# Designing a minibinder against a Rieske protein

The target is a Rieske (2Fe-2S) protein from a Planctomycetota bacterium.

Target sequence: MSSELQPDTESGTRWTPLVPLADLPTDGEGRTVELNGFRLAVFHLDGEVRVVDDECPHAGASLGAGICVSGEVTCPWHGWHFRLSDGENTDGLPERVAVYAARVSAEGIVEAVLG

Starting binder sequence: MSIVERYRERSQALIEFLERHPGREGLREIERKDREKREALREVHRADLSEEEERRVYGAPMQALLEAIKRYLRAMR

The predicted pose of the binder on its target:
């Protein structure tokens, strides 16, 4: 790994390529990406990208098949809502979804820090 | 009116408004109807529903709501 987008002084940070930005809907729909044992939901909204676990913590539905409006995704099975910026359930329930740091590379690829 | 019927009434009202294709001018009303629907849905989430009641809220009815939202958003592009 000769040169990367982050300084080596941040060597514990790895940006994993997920999907081209151009392949993402911009209308609130998401895209599910499976990679390296992760199943992720990726959204492109208001000029920002968000990456969360795809699995809804309630019953395992795909959040990437849901719809995001005003920064909140609605799970397609039972209508639970999660804020994509921090993963909080916005219906007053205790379950959360994991949120991953995300960015768009100079090459137009959505990248996330998975672990 | 039962919690399920209240939710279904509010969900249907939102669907019908979305299907009129109200454009960006309709966003404030969509937000209001969505808030009312979410209030009713939270009561449903707290209840122990029968299998029949679950079918009246989840599954095909939930998919119909999500599809109406998706169609509205696509039309605004």
């Amino acid at each position: 790994m000769s040169s990367e987008l982050q300084p080596d002084t941040e060597s514990g940070t790895r940006w994993t390529p997920l999907v081209p930005l151009a392949d993402l809907p911009t209308d609130g729909e998401g895209r599910t990406v499976e990679l390296n044992g992760f199943r992720l939901a990726v959204f492109h909204l208001d000029g920002e990208v968000r990456v969360v676990d795809d699995e809804c913590p309630h019953a395992g539905a795909s959040l990437g098949a849901g719809i995001c409006v005003s920064g909140e995704v609605t799970c397609p099975w039972h209508g639970w809502h999660f804020r994509l910026s921090d993963g909080e359930n916005t219906d007053g329930l205790p379950e959360r979804v994991a949120v991953y740091a995300a960015r768009v590379s100079a090459e137009g690829i959505v990248e996330a820090v998975l672990g | 009116m039962s919690i399920v019927e209240r939710y279904r009434e509010r969900s249907q009202a939102l669907i019908e408004f979305l299907e009129r294709h109200p454009g960006r001018e309709g966003l404030r009303e969509i937000e209001r109807k969505d808030r009312e629907k979410r209030e009713a849905l939270r009561e449903v989430h707290r209840a122990d529903l029968s299998e029949e009641e679950e079918r009246r809220v989840y599954g095909a009815p939930m998919q119909a709501l999500l599809e109406a939202i998706k169609r509205y958003l696509r039309a605004m592009r």

All structures and binding effects here are computed predictions, and experiments might show something different.

## Contacts along helices 2 and 4

What do L73T and R74Y do to the starting design? On binder helix 4, Leu73 rests against the target's Asp27 and Ile67, while Arg74 forms a salt bridge with its Glu29. Predicted affinity is lower. Thr73 only grazes the target, and Tyr74 lies against Asp27. Lost hydrophobic contact, lost charge pairing or both could be responsible.

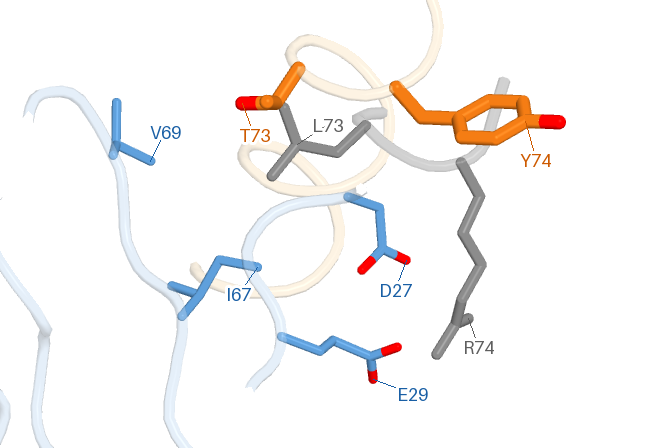
L73T and R74Y near target Asp27, Glu29, Ile67 and Val69, with old side chains gray, new ones orange and target residues blue. Throughout, dashed lines are the polar contacts of just the one model drawn; a bond that most other predictions lack is treated as absent in the text.

How does R38A fare alongside R74M? Arg38, on helix 2, pairs with the target's Glu72 and Asp91, lies against His81 and hydrogen-bonds to Thr90; Arg74 pairs with Glu29. Predicted affinity is far lower, and the binder cannot be placed reliably. Removing two positive charges that face acidic residues is a plausible cause.

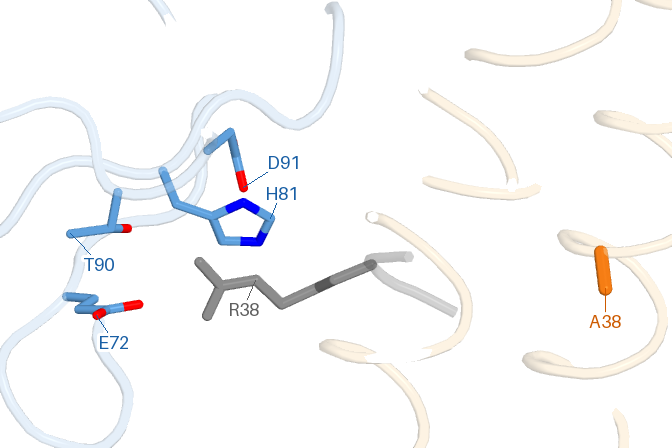
R38A laid onto the earlier pose, with target Glu72, His81, Thr90 and Asp91.

What about R42K with M62Q? Arg42 on helix 2 forms a salt bridge with target Asp91, and Met62 on helix 4 covers target His78 and Gly79. This design has lower predicted affinity. Lys42 touches Asp91 without the bridge, Gln62 merely brushes the target, and binder His45 loses its hydrogen bond. Either new side chain may fit less snugly.

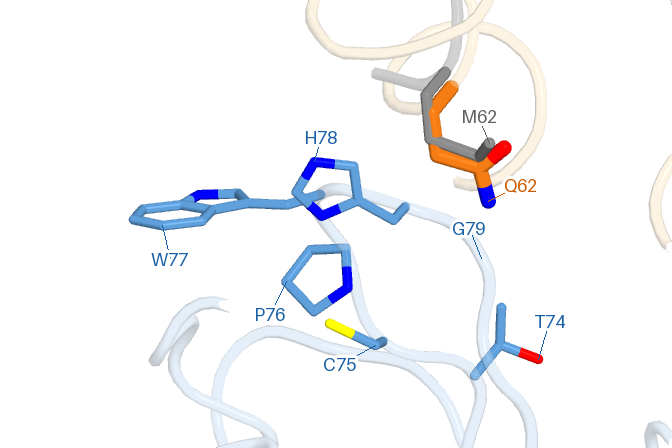
M62Q beside target Thr74, Cys75, Pro76, Trp77, His78 and Gly79.

Where do H45N and L73F lead? His45, on helix 2, bonds to the target's His78 backbone and touches Trp80, while Leu73 meets Asp27 and Ile67. Predicted affinity is higher, and this becomes the working design, with both changes carried forward.

Asn45 keeps the Trp80 contact and hydrogen-bonds to target Asp91 and the Gly79 backbone. Phe73 extends its reach to Gly28, though binder Arg38 lets go of Thr90 and Asp91. The amide's bonds, the ring's broader surface or both may explain the gain.

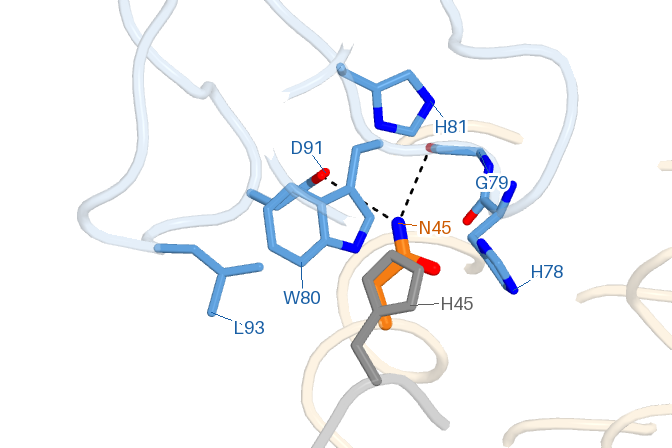
H45N among target His78, Gly79, Trp80 and Asp91.

What follows from L41R and R46Y, both on helix 2? Leu41 sits against the target's Gly79 and His81, and Arg46 bonds to its backbone at Asp91 and Gly92. Predicted affinity falls far below the working design's, with no dependable binding position. Arginine may crowd the leucine's site, or tyrosine may fail to replace the backbone bonds.

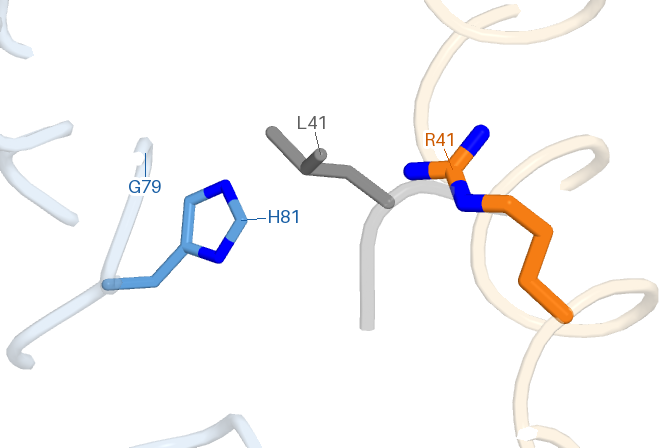
L41R laid onto the earlier pose, with target Gly79 and His81.

How does the binder respond to D34E with F73L? Asp34, on helix 2, touches target Val69, and Phe73 covers Asp27, Gly28 and Ile67. The result is much lower predicted affinity. Glu34 leaves Val69 and only skims His81, while Leu73 no longer reaches Gly28. Both positions appear to lose packing, so neither can be singled out.

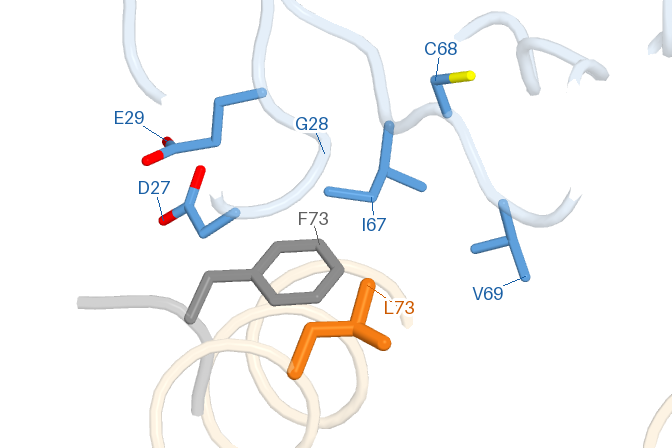
F73L near target Asp27, Gly28 and Ile67.

## Helix 4 and the loop before it

What is the effect of K70F? Lys70 lies along the target's Glu29 and Ile67 and hydrogen-bonds to its Ala65 backbone. Predicted affinity is far lower, and the modelled placement becomes uncertain. Lysine probably suits this spot because its flexible chain can pack while its charged tip donates a hydrogen bond, which phenylalanine cannot do.

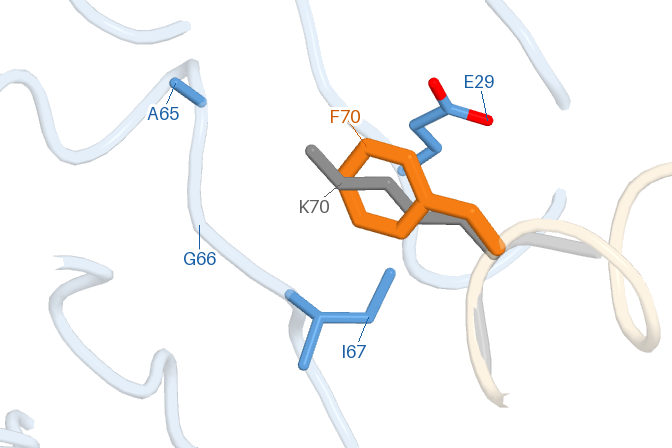
K70F laid onto the earlier pose, with target Glu29, Ala65, Gly66 and Ile67.

What does Y58A do in the binder's loop? Tyr58 leans on target His78. With alanine there, predicted affinity is much lower. Ala58 still touches His78, and now Trp77, and its neighbours make new contacts, but helix 2 loses its hold on target Val69, Trp80 and the Thr90 backbone through Asp34, Asn45 and Arg42. The ring may help set how the whole binder sits.

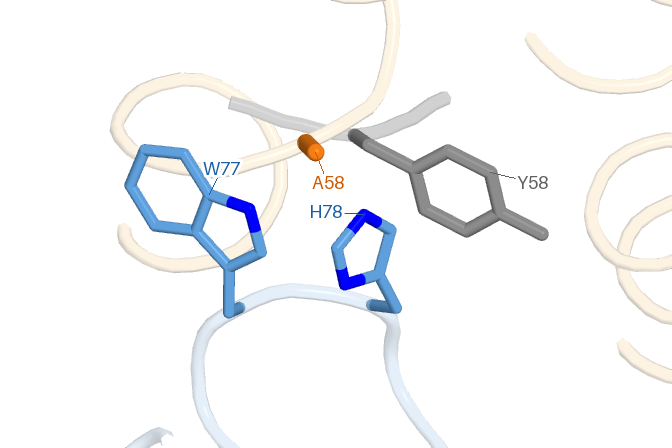
Y58A beside target Trp77 and His78.

How does R74H compare? Arg74 supplies a salt bridge to target Glu29. Here predicted affinity is far lower. His74 hardly reaches Asp27, and binder Lys70 also loses contact with Glu29. Histidine is shorter and mostly uncharged, so it likely cannot stand in for arginine.

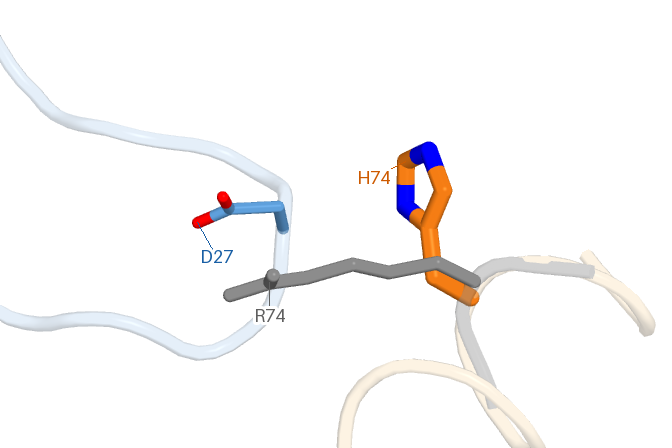
R74H near target Asp27, with the old binder laid onto the new pose.

What comes of pairing E31Y with I69V? Glu31, on helix 2, lightly brushes the target's Val69 and Ser70, while Ile69 on helix 4 touches its Ile67. The pair gives much lower predicted affinity and no trustworthy placement. These modest original contacts do not explain so large a drop.

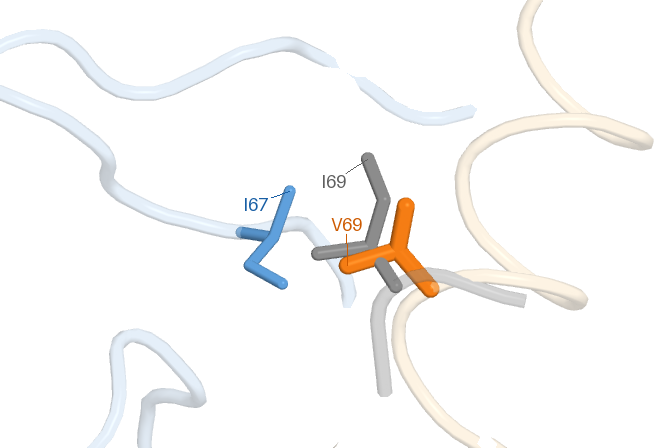
I69V next to target Ile67.

## The surfaces around target His81 and Ile67

What happens with L41N? Leu41 spans the target's Gly79 and His81. Predicted affinity is lower. Asn41 keeps His81 but loses Gly79, suggesting that a small polar amide covers this surface less well than leucine.

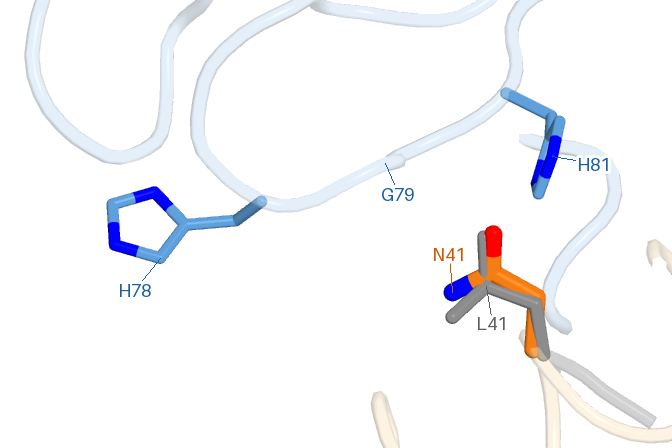
L41N near target His78, Gly79 and His81.

And with F73N? Phe73 lies across target Asp27, Gly28 and Ile67. This design's predicted affinity is far lower. Asn73 gains a hydrogen bond to the Asp27 backbone but leaves Gly28 and Ile67. As the threonine and leucine designs also hint, broad nonpolar coverage seems to matter here.

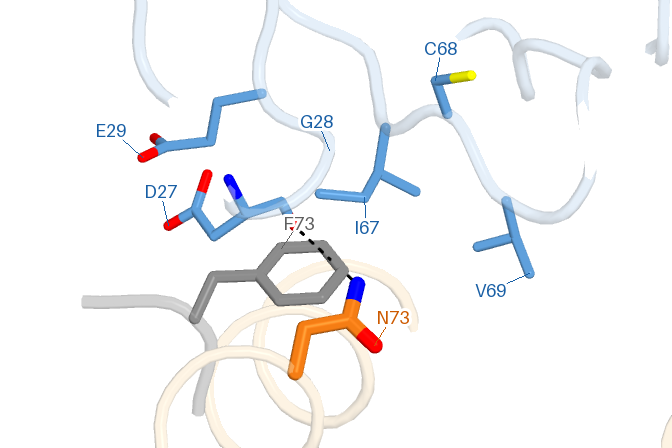
F73N beside target Asp27, Gly28 and Ile67.

What does D34Y bring? Asp34 touches only Val69 on the target. Predicted affinity is much higher, and the working design now includes Tyr34. Its ring lies against target Ile67 and Val69, and it hydrogen-bonds to Thr74. Binder Arg38 also regains its bonds to Thr90. Tyrosine probably suits a hydrophobic patch with a polar edge, offering a ring for one and a hydroxyl for the other.

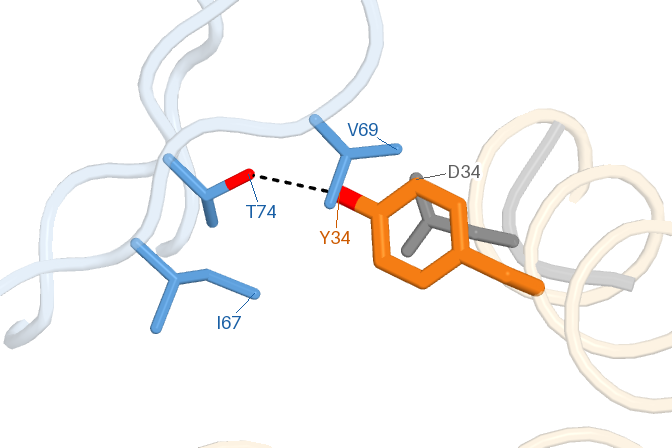
D34Y with target Ile67, Val69 and Thr74.

## The middle and edges of the interface

How does N45E play out? Asn45 nestles against the target's Trp80 and Asp91, hydrogen-bonding to Asp91 and the Gly79 backbone. Predicted affinity ends up far lower, with the binder's position unresolved. Glutamate lacks the amide's hydrogen-bond donor and probably repels Asp91.

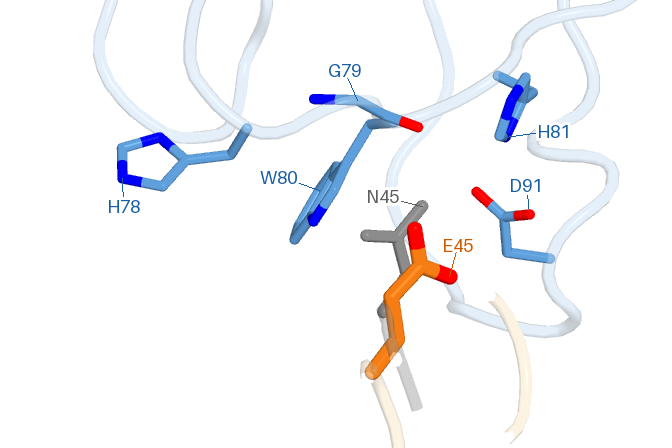
N45E near target Gly79, Trp80 and Asp91.

What about I3V together with Y34E? Ile3, on helix 1, has no lasting target contact, whereas Tyr34 engages Ile67, Val69 and Thr74. Much lower predicted affinity results. Glu34 retains only Val69, and binder Arg38 loses Thr90, although Arg42 gains salt bridges to target Glu72 and Asp91. Val3 still makes no steady contact, so losing the tyrosine is the likelier cause, though it is not isolated.

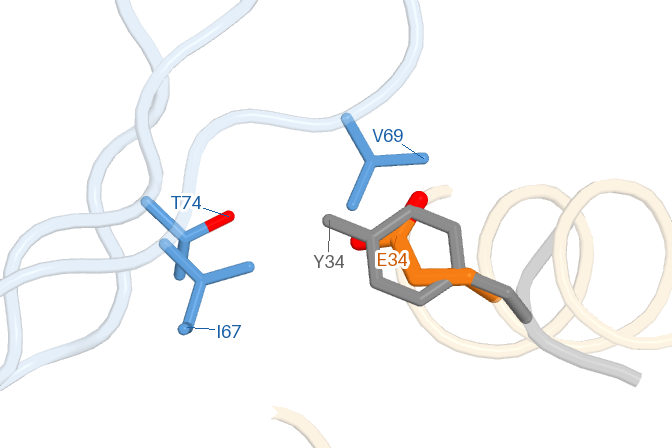
Y34E beside target Ile67, Val69 and Thr74.

Where does L41N combined with R77V land? Leu41 covers target Gly79 and His81, while Arg77, at the binder's tip, touches Pro25 and forms salt bridges with Asp27 and Glu29. Predicted affinity is far lower. Asn41 keeps only His81, Val77 touches just Thr26, and binder Tyr34 and Phe73 both slip off Ile67. L41N alone cost less in the previous working design, suggesting that the lost salt bridges add to the drop.

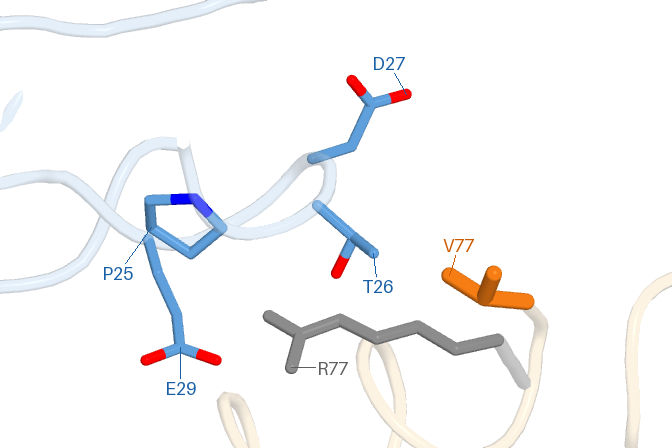
R77V near target Pro25, Thr26, Asp27 and Glu29.

What does I69V do by itself? Ile69 rests on target Ile67. Predicted affinity is about the same, and the working design keeps isoleucine. Val69 preserves the contact, so the extra carbon seems dispensable. This points toward E31Y in the earlier paired drop, although that design lacked Tyr34.

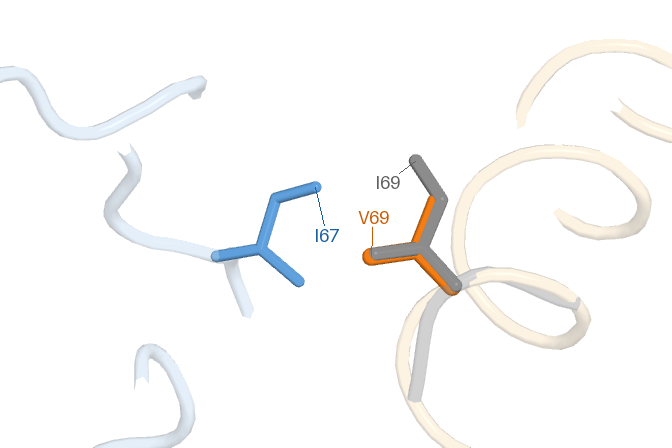
I69V against target Ile67.

## What this target wants from a binder

The best design carries D34Y, H45N and L73F. Its predicted affinity is far higher than the starting design's, and its interface is modelled with confidence.

Final binder sequence: MSIVERYRERSQALIEFLERHPGREGLREIERKYREKREALREVNRADLSEEEERRVYGAPMQALLEAIKRYFRAMR

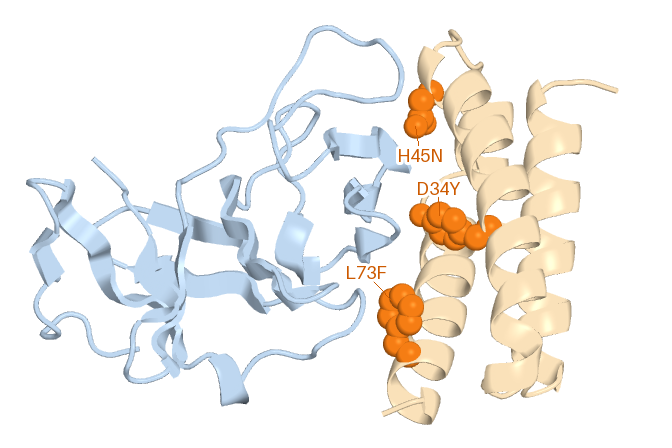
The final complex, with the target pale blue, the binder pale orange and side chains that differ from the start as orange spheres.

The predictions favor aromatic coverage around the target's Ile67, with tyrosine at binder position 34 and phenylalanine at 73. Position 69 accepts isoleucine or valine. Around target His78 to His81, they favor Tyr58, hydrophobic Leu41 and a neutral hydrogen-bond donor at 45. Met62 also appears useful, though it is changed only in a pair.

The target's acidic patches call for long, positive side chains: Lys70, Arg74 and probably Arg77 near Asp27 and Glu29, and probably Arg38, Arg42 and Arg46 near Glu72 and Asp91. Of these, only positions 70 and 74 are tested alone.

The predictions argue against acids at 34 or 45, small polar residues at 41 or 73, trimming the ring at 58, and trading those positive side chains for neutral ones.